Client: What surface does this nanobody cover on its target, a bacterial CoA-binding domain-containing protein?

The target sequence is: MTKQKKRESRMKHWQNPNDAELSELLRSAKTIAVVGCSPKPERTSHQITAFLLGRGYHVIPVHPKADMILGQKAYPSLTDIPESVDIVNVFLRPELTPPIAKTSVAIGAGALWLQQGIINEEAWHIATVGGQTCIMDLCIAVMQRTLLH

The starting nanobody is: QVQLVESGGGLVQAGGSLRLSCAASGRTRYMFYMGWYRQAPGKQRELVAAINFLGITRYGDFVKGRFTISRGNAKNTVYLQMNSLSVEDTAVYYCAADRSMDTSFDAFLRGRAGYWGQGTQVTVSS

Consultant: It covers a patch made mostly of helices and loops. The target's helices offer Thr44, Ile48, Phe51, Val142, Arg145 and Thr146, its loops add Gln116, Asp137 and Cys139, and a strand supplies Gln115, so nonpolar surface lies among polar and charged groups. The binder meets it with Arg29, Tyr30 and Phe32 from CDR1, Phe53 and Leu54 from CDR2, Met101 from CDR3, and framework residues Asn73 and Ala74. Every structure and binding effect discussed here is predicted rather than measured.

Client: The first step is Gly55→Leu in CDR2, where the glycine has no steady contact with the target. What happens?

Consultant: Computed binding goes up, and this becomes the working design. Leu55 rests against the target's Arg145. Arginine has a hydrocarbon stalk below its charged tip, which probably gives leucine a surface that glycine cannot reach.

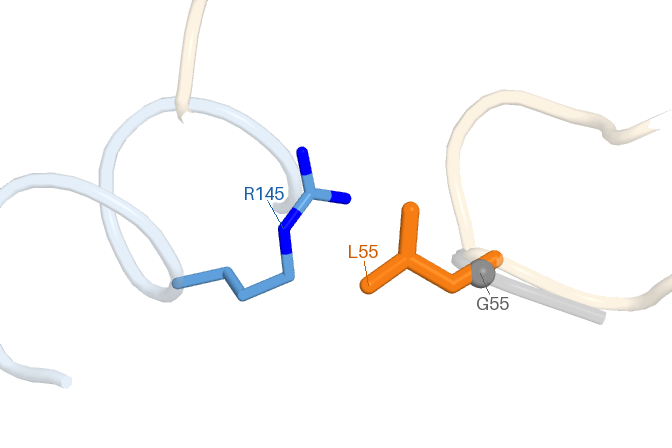
Gly55→Leu beside target Arg145, with the old residue in gray, the new one in orange and the target's residues in blue. Dashes in these pictures mark polar contacts in a single prediction; the description keeps to bonds found in a majority of the models.

Client: What about Phe32→His in CDR1? The phenylalanine lies against target Thr44, Gln116 and Cys139.

Consultant: It ranks far worse, so Phe32 stays. The binder can no longer be placed with confidence, leaving no new contacts to read. A more polar ring may be costly to bury here without a hydrogen-bond partner.

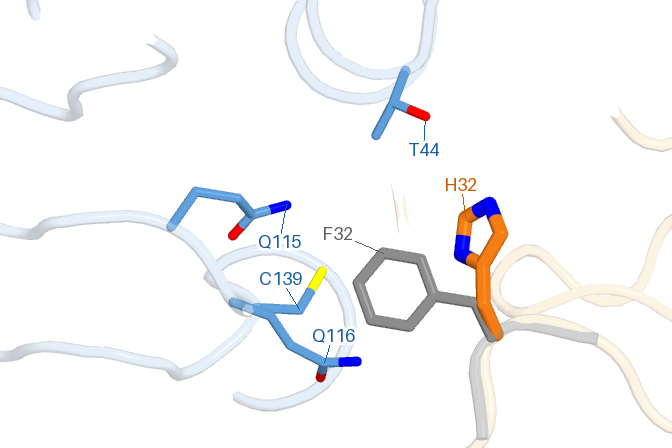
Phe32→His with target Thr44, Gln115, Gln116 and Cys139.

Client: In CDR3, Arg99 has a backbone hydrogen bond with target Gln116. How does Arg99→Glu fare?

Consultant: It outperforms the working design in silico and is carried forward. Glu99 makes the same backbone bond, so the contacts don't explain the gain. The reversed charge may suit the surroundings better.

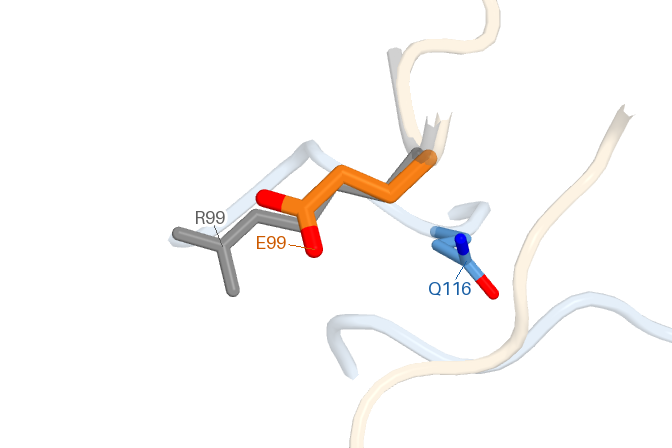
Arg99→Glu beside target Gln116.

Client: The next step combines Tyr33→Asn, Glu99→Gln and Met101→Asn. On the target, CDR1's Tyr33 grazes Thr44, Glu99 has that bond to Gln116, and Met101 sits against Thr44, Phe91 and Gln115.

Consultant: Predicted binding is reduced, and none is kept. Asn33 has no steady contact, Gln99 only brushes target Gln116, and Asn101 hydrogen-bonds to it. The binder shifts: its Thr103 gains a backbone bond to target Thr44, but its Arg29 loses a salt bridge to Asp137, its Tyr30 loses a backbone bond to Gln116, and its Arg71 nears the like-charged Arg145. That rearrangement may be the cost, though no single swap can be blamed.

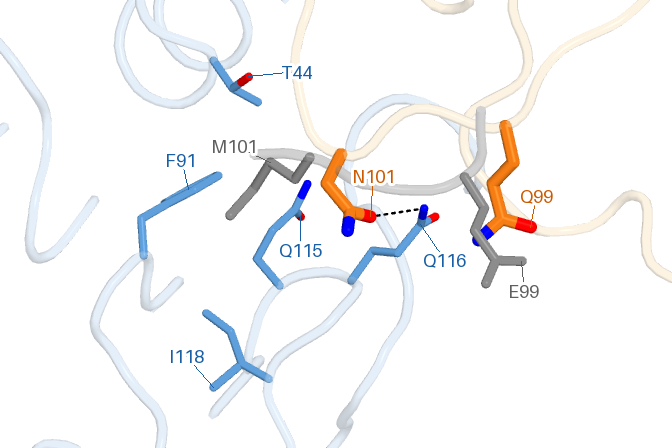
Met101→Asn and Glu99→Gln with target Thr44, Phe91, Gln115 and Gln116.

Client: And Leu54→Asn in CDR2, where the leucine leans on target Gln47 and Phe51?

Consultant: That is predicted to bind far worse. Asn54 only skims target Phe51 and Arg145, while the binder's Phe53 trades target Thr44, Cys139 and Val142 for Gln47 and Ala141. A polar amide is probably a poor partner for the Phe51 ring, and seems to unsettle its neighbour too.

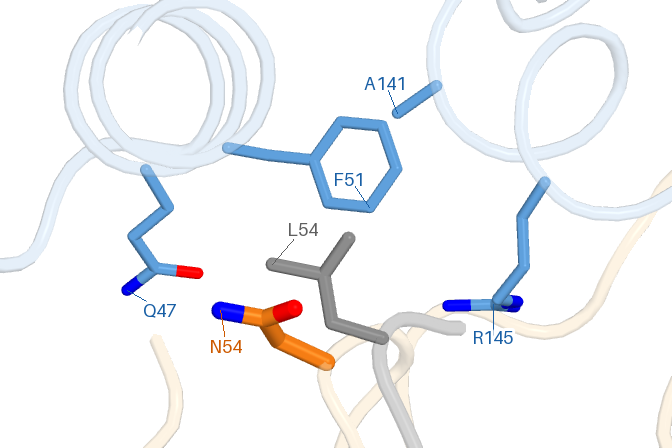
Leu54→Asn with target Gln47, Phe51, Ala141 and Arg145.

Client: Arg29 in CDR1 touches target Gln116 and forms the salt bridge with Asp137. What does Arg29→Gly do?

Consultant: Computed binding goes down. Gly29 hardly reaches Gln116, and the binder's Ala74 comes away from target Thr146. Losing the charge pair and the long side chain's packing is the likely cause.

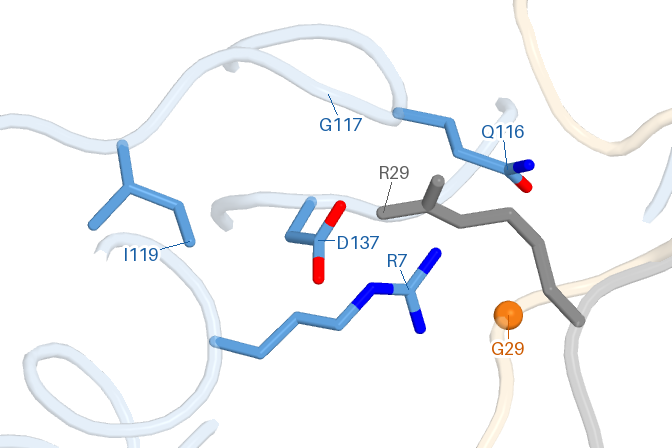
Arg29→Gly with target Gln116, Gly117, Ile119 and Asp137.

Client: Suppose Tyr30→Phe, Phe32→Ala and Phe53→Leu come together. Tyr30 touches target Val142 and hydrogen-bonds to Arg145, besides its backbone bond to Gln116. Phe32 meets target Gln116 and Cys139. Phe53 covers target Thr44, Ile48, Cys139 and Val142, with a backbone bond to Arg145.

Consultant: The trio underperforms in silico and is dropped. Phe30, lacking the hydroxyl, loses only the Arg145 bond. Ala32 has no steady contact, and Leu53 keeps just Val142 and its backbone bond. All three side chains shrink, so a sparser interface is a plausible reason, but their shares can't be separated.

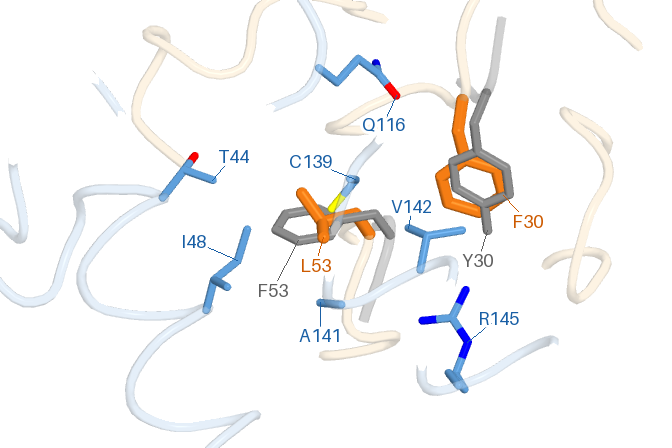
Phe53→Leu and Tyr30→Phe with target Thr44, Ile48, Gln116, Cys139, Val142 and Arg145.

Client: How about Thr28→Ile, Phe32→Leu and Ala107→Glu? Phe32 still meets target Gln116 and Cys139, while Thr28 in CDR1 and Ala107 in CDR3 have no steady partner.

Consultant: This set ranks better, and all three join the working design. Ile28 and Glu107 make no lasting contact, Leu32 only brushes target Gln116, and the binder's Met101 now reaches that glutamine. Leucine may leave Met101 room while keeping the spot nonpolar, but the contacts explain little, and no swap earns the credit alone.

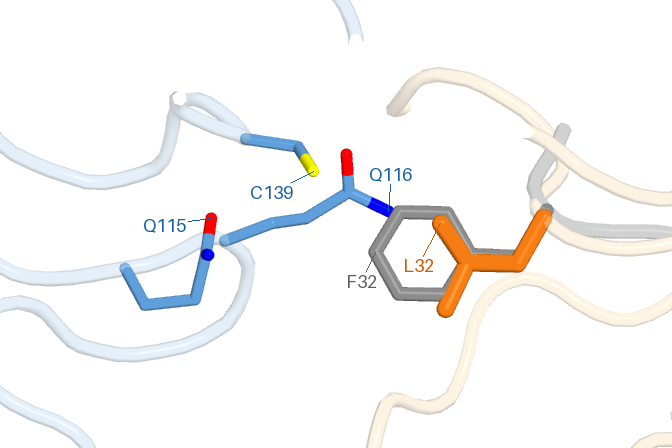
Phe32→Leu with target Gln115, Gln116 and Cys139.

Client: Leu54 now rests on target Phe51. What comes of Leu54→Tyr?

Consultant: Predicted binding is greatly reduced, and no reliable arrangement of the complex emerges. Two aromatic rings can pair well, but tyrosine may be too bulky, or too polar at its tip, for this spot.

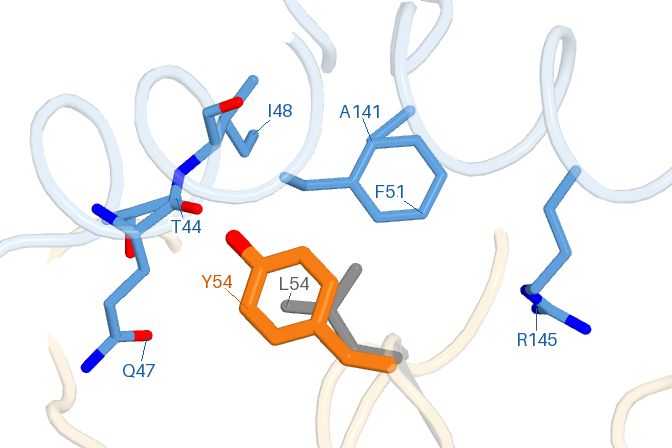
Leu54→Tyr with target Gln47, Ile48, Phe51 and Arg145.

Client: And Leu55→Trp, where the leucine lies along target Arg145?

Consultant: It ranks worse, so Leu55 remains. Trp55 still contacts Arg145, but the binder's Phe53 loses target Thr44. The larger ring may nudge CDR2 out of its fit.

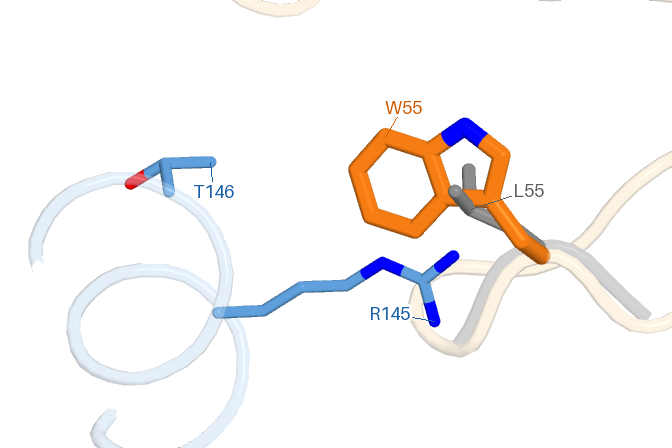
Leu55→Trp with target Arg145 and Thr146.

Client: Ser104 in CDR3 just grazes target Glu42. Does Ser104→His change anything?

Consultant: Predicted binding is essentially unchanged, and the working design keeps serine. His104 settles against target Glu42 and Arg43. Contact with these charged loop residues perhaps repays only the cost of displacing their water.

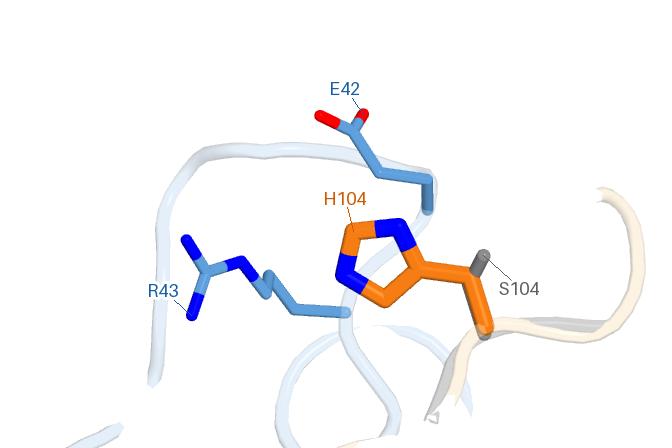
Ser104→His with target Glu42 and Arg43.

Client: Take Phe53→Arg, Leu55→Ile and Thr103→Gly together. Phe53 covers target Thr44, Ile48, Cys139 and Val142 and has its backbone bond to Arg145. Leu55 touches that arginine too, and CDR3's Thr103 skims target Thr44.

Consultant: Computed binding goes down sharply, with no trustworthy placement of the binder. Putting a charge on a largely nonpolar patch is a plausible cause, although the other two swaps may contribute.

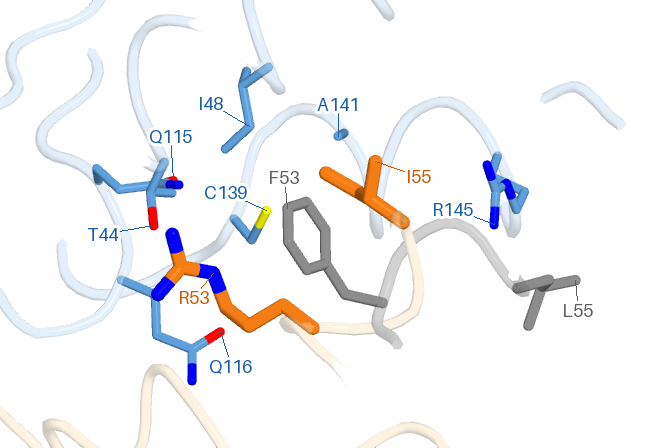
Phe53→Arg and Leu55→Ile with target Thr44, Ile48, Cys139 and Arg145.

Client: What of Arg29→Ser? The arginine now lies against target Gln116 and Gly117 as well as pairing with Asp137.

Consultant: It is predicted to bind worse. Ser29 retains only Gln116, and the binder's Ala74 loses target Thr146, as it does with glycine at this position. A short, neutral side chain apparently cannot stand in for the long, charged one.

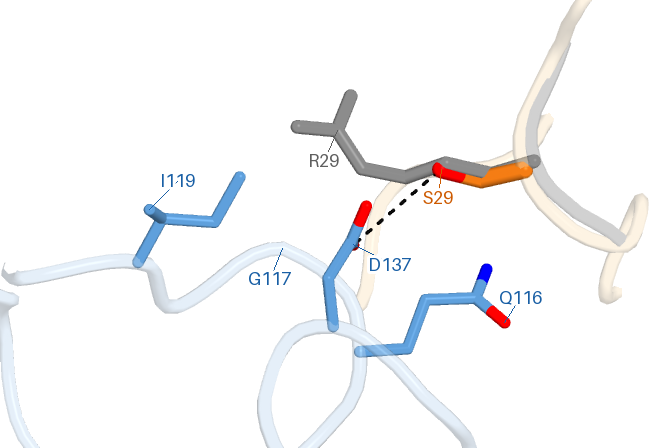
Arg29→Ser with target Gln116, Gly117, Ile119 and Asp137.

Client: Met101 nestles among target Thr44, Ile48, Gln115, Gln116 and Cys139, with a backbone hydrogen bond to Thr44. How does Met101→Pro compare?

Consultant: It underperforms in silico. Pro101 keeps the backbone bond and the Gln116 contact but gives up the other packing, while the binder's Leu32 closes on Gln116. Proline's compact ring probably cannot fill the space that flexible methionine occupies.

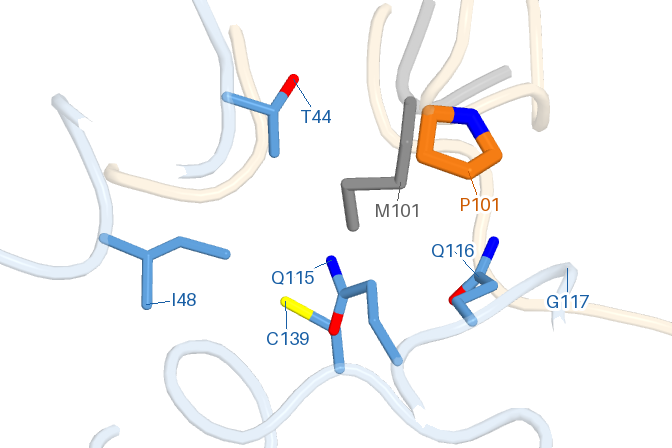
Met101→Pro with target Thr44, Ile48, Gln115, Gln116 and Cys139.

Client: And Arg29→Lys, starting from the same contacts with target Gln116, Gly117 and Asp137?

Consultant: That ranks worse. Lys29 preserves the salt bridge with Asp137 but loses Gln116 and Gly117. This suggests that charge alone is not enough, and that arginine's broad, flat tip also matters for covering the neighbouring target loop.

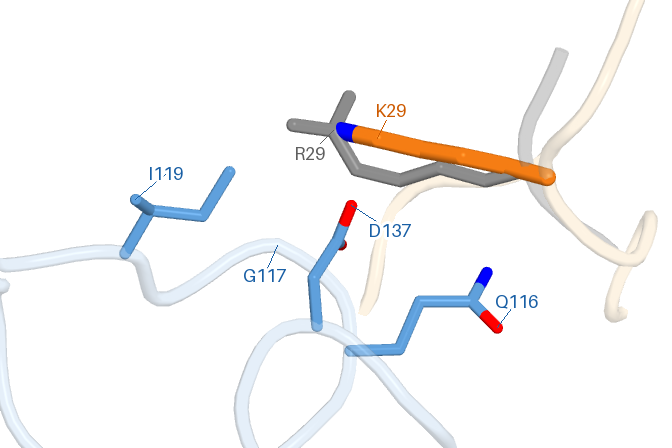
Arg29→Lys with target Gln116, Gly117, Ile119 and Asp137.

Client: Back at Leu54, against target Phe51, what does Leu54→Met give?

Consultant: Predicted binding is reduced. Met54 still touches Phe51, but the binder's Phe53 loses target Cys139. Given the larger losses with asparagine and tyrosine, the position seems to prefer an aliphatic side chain, particularly one with leucine's branched shape.

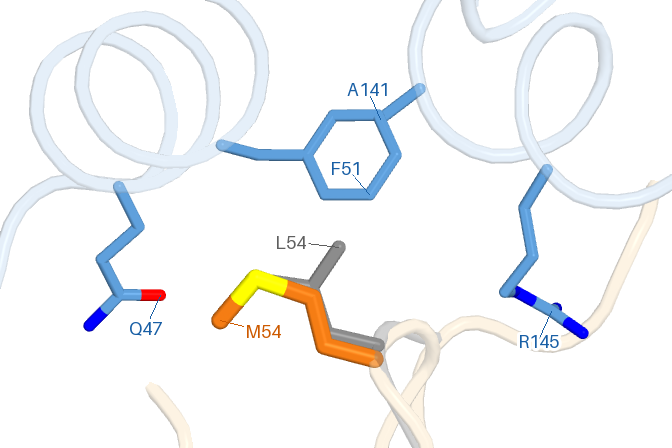
Leu54→Met with target Gln47, Phe51, Ala141 and Arg145.

Client: Consider Arg29→Phe, Tyr30→Asp and Ser104→Ala. Arg29 holds target Gln116, Gly117 and Asp137, Tyr30 engages target Gln116, Val142 and Arg145, and Ser104 brushes target Glu42.

Consultant: The combination is predicted to bind far worse, and its position on the target is too uncertain to give contacts. It removes the partner for Asp137 and replaces the ring on Val142 with a charge. Both could plausibly hurt, but this step isolates none of the swaps.

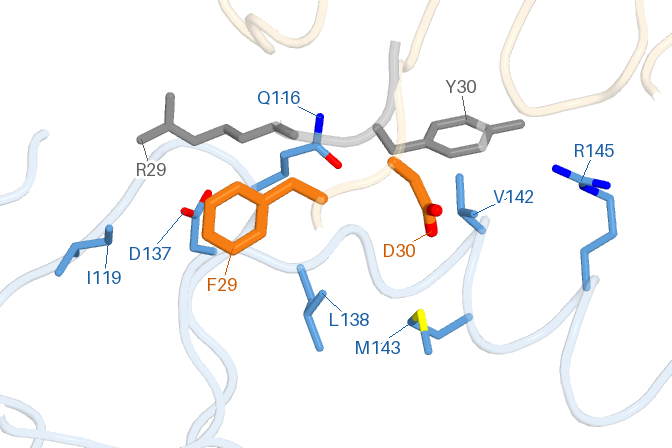
Arg29→Phe and Tyr30→Asp with target Gln116, Asp137, Val142 and Arg145.

Client: Which design ranks best overall?

Consultant: The one carrying Thr28→Ile, Phe32→Leu, Gly55→Leu, Arg99→Glu and Ala107→Glu. It ranks far better than the start, and its interface is predicted with confidence.

Its sequence is: QVQLVESGGGLVQAGGSLRLSCAASGRIRYMLYMGWYRQAPGKQRELVAAINFLLITRYGDFVKGRFTISRGNAKNTVYLQMNSLSVEDTAVYYCAADESMDTSFDEFLRGRAGYWGQGTQVTVSS

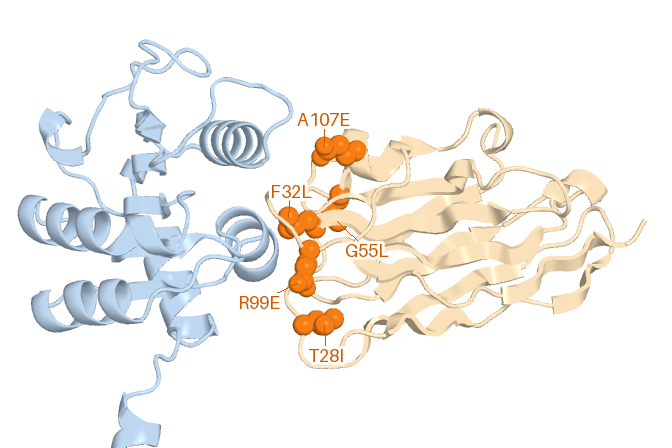
The whole final complex, with the target pale blue, the binder pale orange and side chains that differ from the start as orange spheres.

Client: So what does this target want from a binder?

Consultant: The predictions favor a nonpolar centre with closely fitted shapes. That means the binder's Phe53 over target Thr44, Ile48, Cys139 and Val142, its Leu54 against Phe51, its Leu55 along Arg145, and its long, flexible Met101 reaching Ile48, Gln115 and Cys139.

Around that centre, they favor the binder's Arg29 for both pairing with target Asp137 and covering Gln116 and Gly117. Its Tyr30 links Gln116, Val142 and Arg145, though that position, like 53, changes only alongside others. At binder position 99 glutamate ranks above arginine, and position 32 accepts phenylalanine or leucine.

They argue against histidine at 32, asparagine, tyrosine or even methionine at 54, tryptophan at 55, proline at 101, and glycine, serine or lysine at 29. Less directly, they also warn against putting a charge at 30 or 53, where the binder's aromatic rings cover nonpolar target surface.